# A nanobody against a YARHG domain-containing protein

## The starting interface

The starting design is a 113-residue nanobody, modelled against one face of a YARHG domain-containing protein from Butyrivibrio. Both chains are numbered sequentially, without an antibody numbering scheme.

Target: MTEADLMWLSAQELTYARNEIYARHGFIFKSDELNEYFGSKSWYYPNPEFDGTLYGIEKSNALFIKDYQEKYNLQYKPN

Starting nanobody: EVQLVESGGGVVQPGGSLRLSCVASRIIVRNIKMAWYRQTPGNQRDWLATIYPGTPDIYADSVKGRFTVSRDNAKNTVYLQMNSLRPEDTALYYCRDNKHGYWGQGTLVTVSS

In silico complex, binder last:
């Protein structure tokens, strides 16, 4: 993943892209906005056993997006 | 064609309870994701809960602990059990078929002080 992959995304789109990594493991969010959005996806099934710990490339990608958002002040707080 | 019919709305005092029903036709509720929403005049529909086949359901923060969803596969029906009702819960309540995007026509709940 490079900055070129992210440069046209809004703060909201970056937040959704980062959180999709968690949602694909069935993460149950604290945010109603994220739970509604991801909760309706055909591939999403809640998994209360998933504590949010990522490994390998998924961890690297989530951190890359987070660091990019911090670097360019592109934070978005879902409701 | 899919039809969703909500019922069980009415007038209730604060602190009371109601159970809403959503009877489905031409889909099998056991196999699909269903959801409950509500709407007040002039506002967007607010998501309340999503009902999953085979995994735990998820709830909006404002209703967690007070509202419970369930399904009765034999009756092809999903339910919203609403407890500890507040005036802020006054709304038109909808069920939704999240697989196909169909909506019911809604059932009105009024919580009067």
């Amino acid at each position: 993943m490079t900055e070129a992959d992210l440069m046209w995304l809004s703060a909201q789109e970056l937040t959704y892209a980062r959180n999709e990594i968690y949602a694909r493991h069935g993460f149950i969010f604290k945010s109603d906005e994220l739970n509604e959005y991801f909760g309706s996806k055909s591939w999403y099934y809640p998994n209360p056993e998933f504590d949010g710990t990522l490994y390998g490339i998924e961890k690297s990608n989530a951190l890359f997006i987070k660091d990019y958002q911090e670097k360019y002040n592109l934070q978005y707080k879902p409701n | 064609e899919v039809q969703l019919v909500e019922s069980g709305g009415g007038v209730v005092q604060p602190g009371g309870s109601l159970r809403l029903s959503c009877v489905a036709s031409r889909i099998i509720v056991r196999n699909i994701k269903m959801a409950w929403y509500r709407q007040t005049p002039g506002n967007q529909r607010d998501w309340l809960a999503t009902i999953y086949p085979g995994t735990p359901d998820i709830y909006a923060d404002s209703v967690k602990g007070r509202f419970t969803v369930s399904r009765d596969n034999a009756k092809n029906t999903v339910y919203l059990q609403m407890n500890s009702l507040r005036p802020e819960d006054t709304a038109l309540y909808y069920c939704r078929d999240n697989k196909h995007g169909y909506w019911g026509q809604g059932t009105l709940v009024t919580v009067s002080s």

The binder's framework meets a target helix: Y37 hydrogen-bonds to E36, W47 lies against D32, N35 and E36, and the backbone of D61 bonds to D32. CDR2 and K33 of CDR1 cover the adjoining target loop.

All structures and outcomes here are computed, and none has been tested by experiment. Each mutant is built on and compared with the best design so far, called the template.

## CDR1 and CDR2 at the target loop

The first mutant is Y52G+P56L. Binder Y52 hydrogen-bonds to the backbone of target G39 and rests on G39, Y44 and P46, while P56 meets target P48. Predicted binding falls sharply, and no reliable pose emerges. Glycine removes a broad aromatic surface, a plausible cause, although the leucine may contribute.

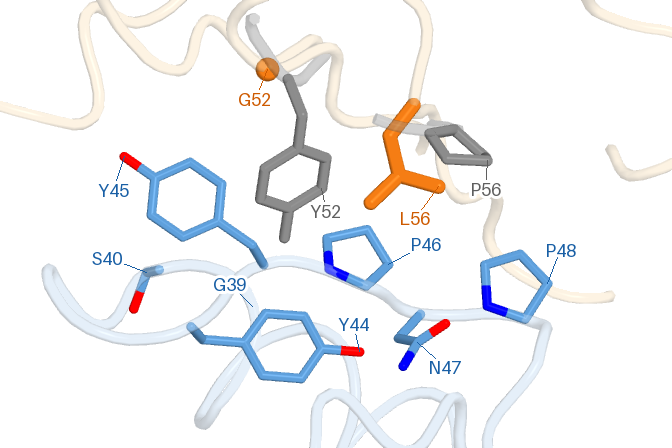
Y52G+P56L is laid onto the template's pose near target G39, Y44, P46 and P48, with old side chains gray, new ones orange and target residues blue. Each close-up shows one of several predicted models, with close polar atoms joined by dashes; the text goes by what most predictions agree on, which may be fewer bonds.

In K33D+T50L, the lysine being replaced bonds to the backbone of target K41 and Y44 and leans on Y45; T50 only grazes target G39. Modelled recognition is far poorer than the template's, with no dependable placement. Aspartate is short and cannot donate hydrogen bonds to backbone carbonyls as lysine does, and leucine may add crowding.

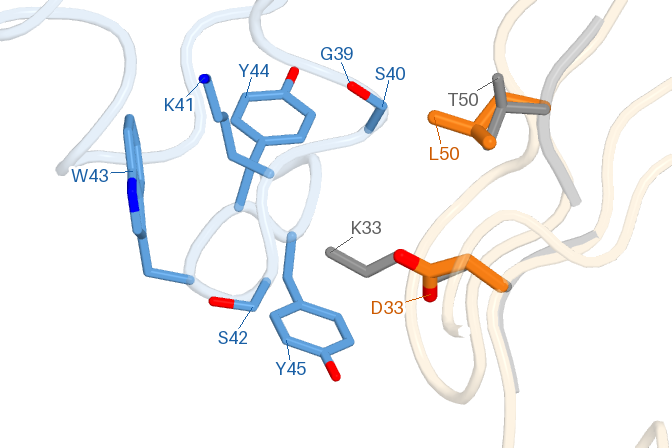
K33D+T50L is laid onto the template's pose beside target G39, K41, Y44 and Y45.

T50N+Y52R changes the same threonine near target G39, along with the tyrosine covering Y44 and P46. The prediction classes it as strongly affinity-reducing, and the pose is uncertain. A flexible, charged arginine probably suits these target rings less well than tyrosine, but the swaps are not separated.

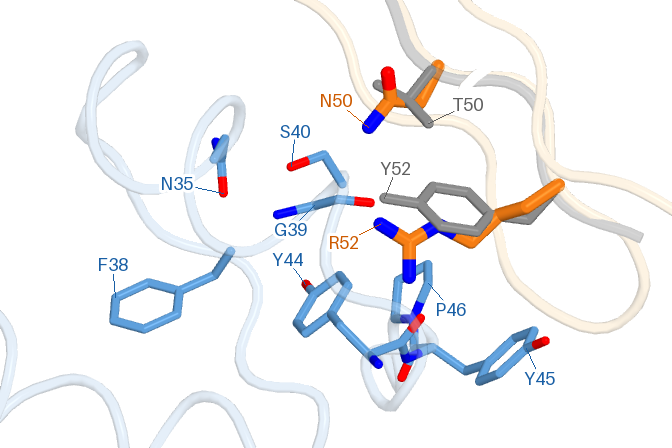
T50N+Y52R is laid onto the template's pose near target G39, Y44 and P46.

P53V+T55M replaces a proline that brushes target Y45 and a threonine lying on Y45 and P46. The computed change in binding is a decrease. M55 keeps both partners, but V53 has no lasting contact. Binder Y52 loses target G39, while K33 leaves Y45 and gains a bond to the G39 backbone, suggesting that the loop settles less favorably.

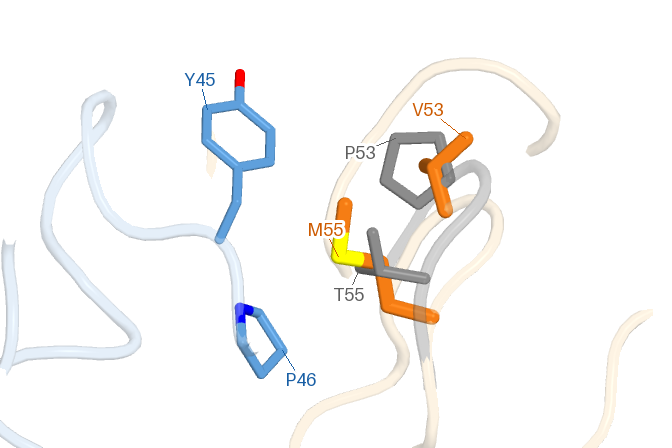
P53V+T55M is shown beside target Y45 and P46.

P53T+Y59H alters two marginal contacts, with target Y45 and D32 respectively. The mutant is expected to grip about as firmly as the template, which stays. Both new residues skim the same partners, so these edge positions appear to allow some variation.

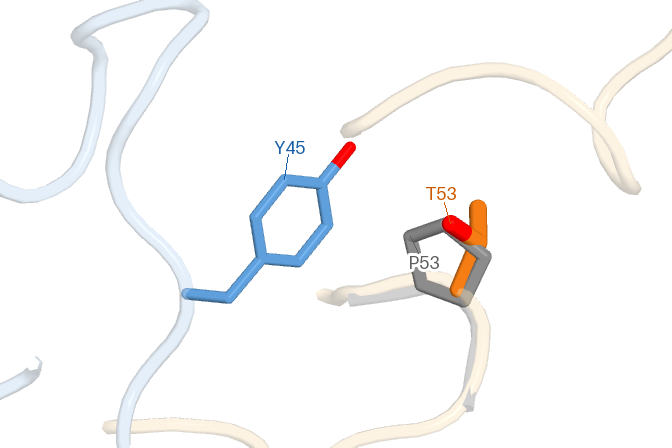
The P53T swap is shown next to target Y45.

## The CDR2 flank

P56R+I58V changes the proline against target P48 and the isoleucine spanning target N35 and P46. The model calls binding steeply down and finds no convincing pose. Valine shortens a nonpolar contact and arginine brings charge to a proline-rich patch; either could be responsible.

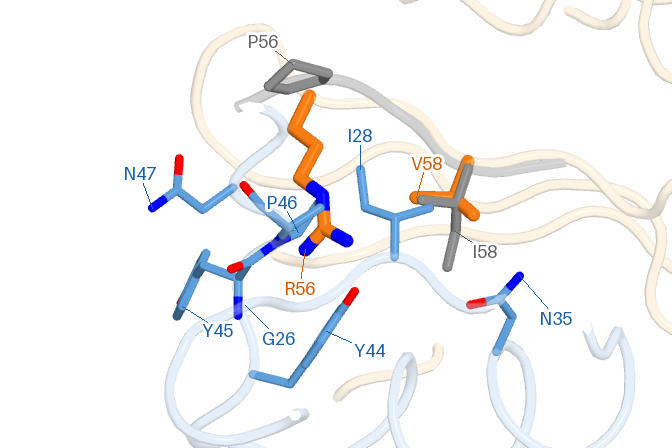
P56R+I58V is laid onto the template's pose near target I28, N35 and P46.

I58Y+Y59D swaps that isoleucine again, together with the tyrosine at the edge of target D32. Predicted recognition is much poorer, and the binder cannot be placed with confidence. Tyrosine may be too bulky at position 58, and an aspartate near target D32 could be repelled.

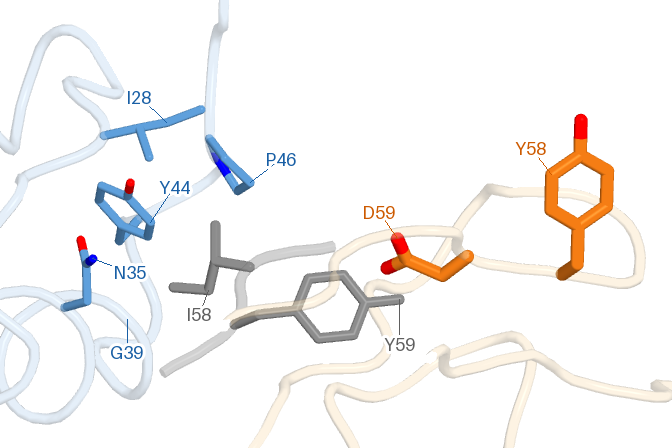
I58Y+Y59D is laid onto the template's pose near target I28, N35 and P46.

## CDR1, CDR3 and the interface rim

I32T+G101D involves binder residues in CDR1 and CDR3, neither in regular contact with the target. It is classed as affinity-enhancing in the prediction and becomes the template. The new residues also make no steady contact, so the gain has no direct explanation at the interface.

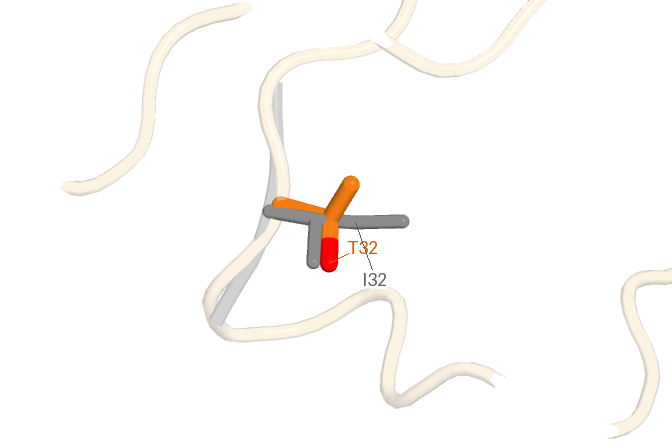
The I32T swap is shown, with no target residue close enough to draw.

P56I+K99D replaces the proline on target P48 and a CDR3 lysine with no stable partner. Computed binding increases, and both swaps are carried forward. I56 reaches target P46 as well as P48, while binder T55 loses P46. D99 makes no lasting contact, but nearby R96 now hydrogen-bonds to target S40, and N98 to the G39 backbone. Better nonpolar coverage and a repositioned CDR3 may both help.

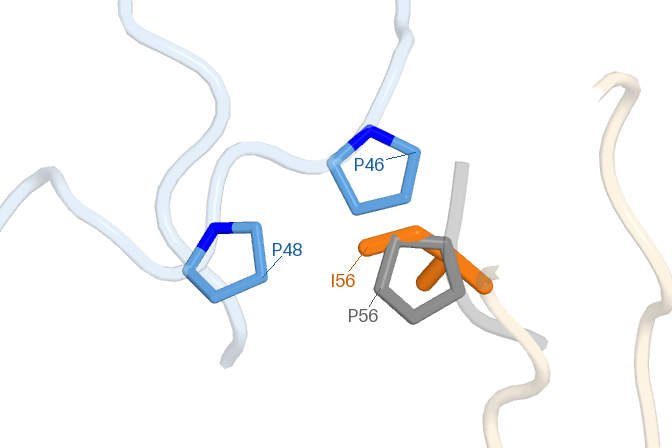
The P56I swap is shown against target P46 and P48.

I28T+N31I changes two CDR1 residues that stand clear of the target. The modelled grip is about as firm as before, and the template is unchanged. Neither replacement engages the target, which fits the neutral result.

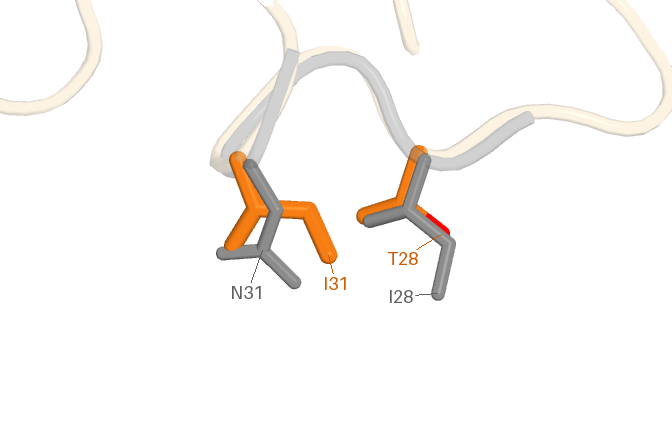
I28T+N31I is shown, with no target residue within drawing range.

## CDR2 and the neighboring CDR1 loop

I56T+I58G removes two isoleucines: I56 covers target P46 and P48, and I58 now touches target I28 as well as N35 and P46. The forecast for binding is far down. T56 retains only P46, and G58 loses its contacts. Binder Y37 also lets go of target E36, and K33 trades packing on Y45 for a bond to the G39 backbone. Stripping this nonpolar surface seems to unsettle the wider interface.

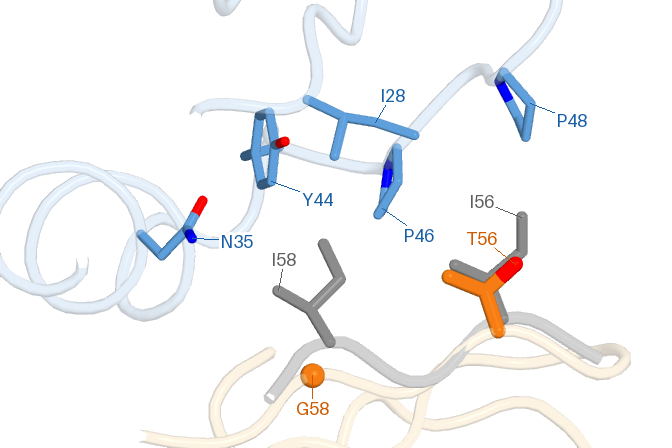
I56T+I58G is shown near target I28, N35, P46 and P48.

I28D+T32Y alters binder positions that have no steady target partner. Recognition is predicted to be poorer than the template's. The new side chains gain no partner either, leaving the loss unexplained by contacts; an effect on CDR1 shape is possible.

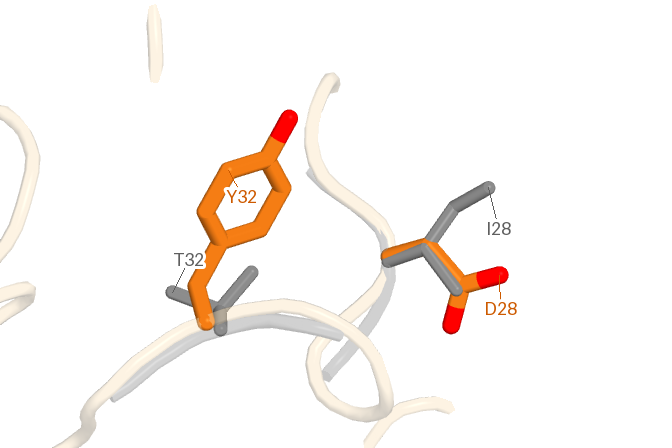
I28D+T32Y is shown, with no target residue near enough to include.

I56Y+I58A returns to the isoleucines covering target I28, N35, P46 and P48. Its predicted class is affinity-reducing. Y56 touches target I28 and P46 but not P48, A58 makes no regular contact, and binder N98 gains packing on target S40. The loss is smaller than with I56T+I58G, perhaps because the tyrosine covers part of the surface that I58 vacates.

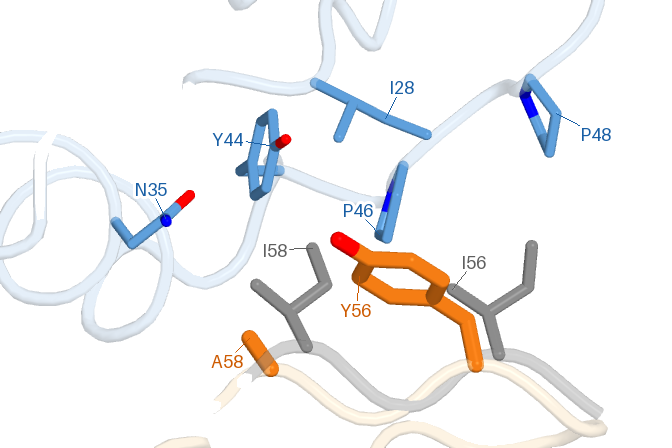
I56Y+I58A is shown near target I28, N35, P46 and P48.

K33Q+Y52I replaces the lysine bonded to the backbone of target K41 and Y44, and the tyrosine, which in this template rests only on Y44 and P46. Computed binding shows a large decrease, with no trustworthy pose. Glutamine lacks lysine's charge and isoleucine lacks a flat ring, so both may fit this loop poorly.

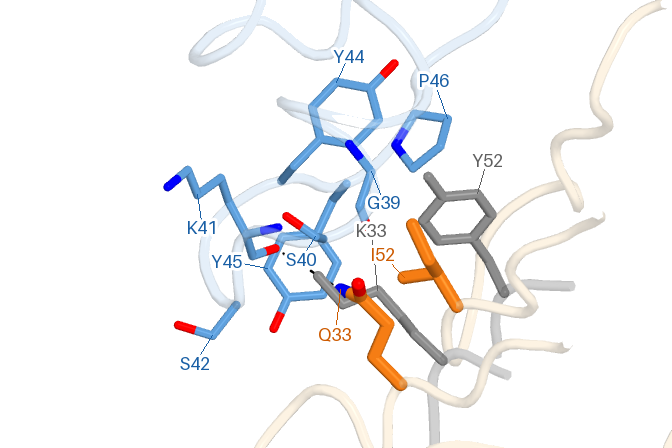
K33Q+Y52I is laid onto the template's pose near target K41, Y44, Y45 and P46.

K33R+I58L makes conservative swaps at the same lysine and at the isoleucine on target I28, N35 and P46. The predicted grip is much weaker, and the binder moves elsewhere. R33 lies on target L63 and forms a salt bridge with D67, close to the like charge of K66; L58 meets target E3, F64, D67 and K71. The original site apparently depends on side-chain shape at one or both positions.

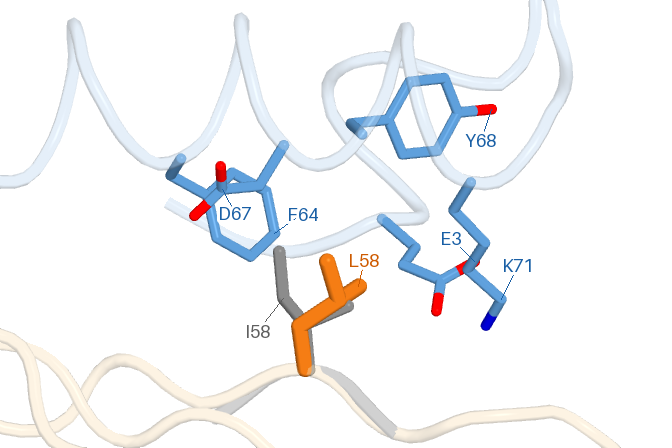
I58L is shown near target E3, F64, D67 and K71, with the old binder laid onto the new pose.

I28T+D57I changes a CDR1 isoleucine and a CDR2 aspartate, neither steadily touching the target. Predicted binding goes up, and the mutant becomes the template. The new residues make no consistent contact to explain this. Since I28T earlier belonged to a neutral pair, D57I is the likelier contributor, perhaps by steadying CDR2, but it is never tested alone.

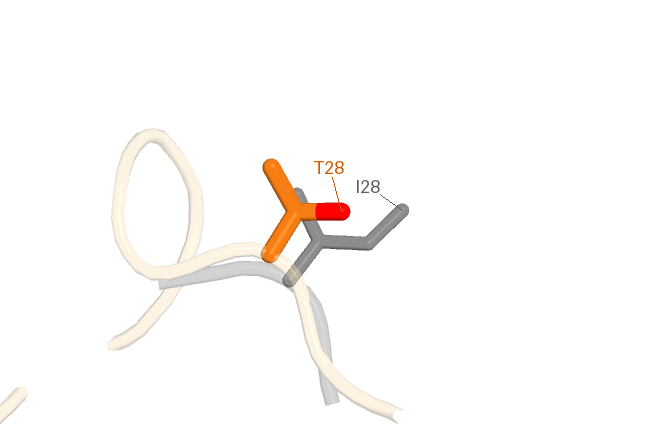
The I28T swap is shown, with no target residue close enough to appear.

## The assembled interface

The best design carries I28T+I32T+P56I+D57I+K99D+G101D. It has a confidently modelled interface and is predicted to bind far better than the start.

Final nanobody: EVQLVESGGGVVQPGGSLRLSCVASRITVRNTKMAWYRQTPGNQRDWLATIYPGTIIIYADSVKGRFTVSRDNAKNTVYLQMNSLRPEDTALYYCRDNDHDYWGQGTLVTVSS

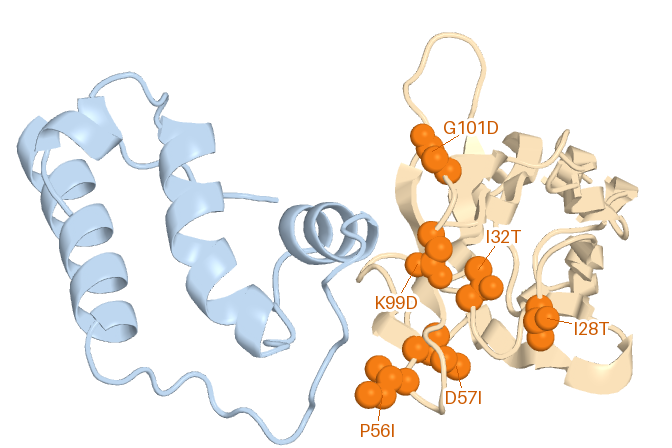
The final complex is shown with the target pale blue, the binder pale orange and the side chains that differ from the start as orange spheres.

The predictions favor lysine at binder position 33, bonding to the backbone of target K41 and Y44, and tyrosine at 52, lying on Y44 and P46. They favor isoleucines at 56 and 58, together covering target I28, N35, P46 and P48. Around this center, binder Y37, W47 and D61 hold the target helix, although D61 sits near the like charge of D32. Binder P53 rests on target Y45, and R96 and N98 supply hydrogen bonds to S40 and G39.

Because every swap comes paired, these preferences are inferences. The modelled results argue against replacing K33, Y52 or I58, whether with smaller, larger or similar side chains. They favor preserving that center and varying its rim and the nearby loop positions, where changes can help or hurt even without touching the target.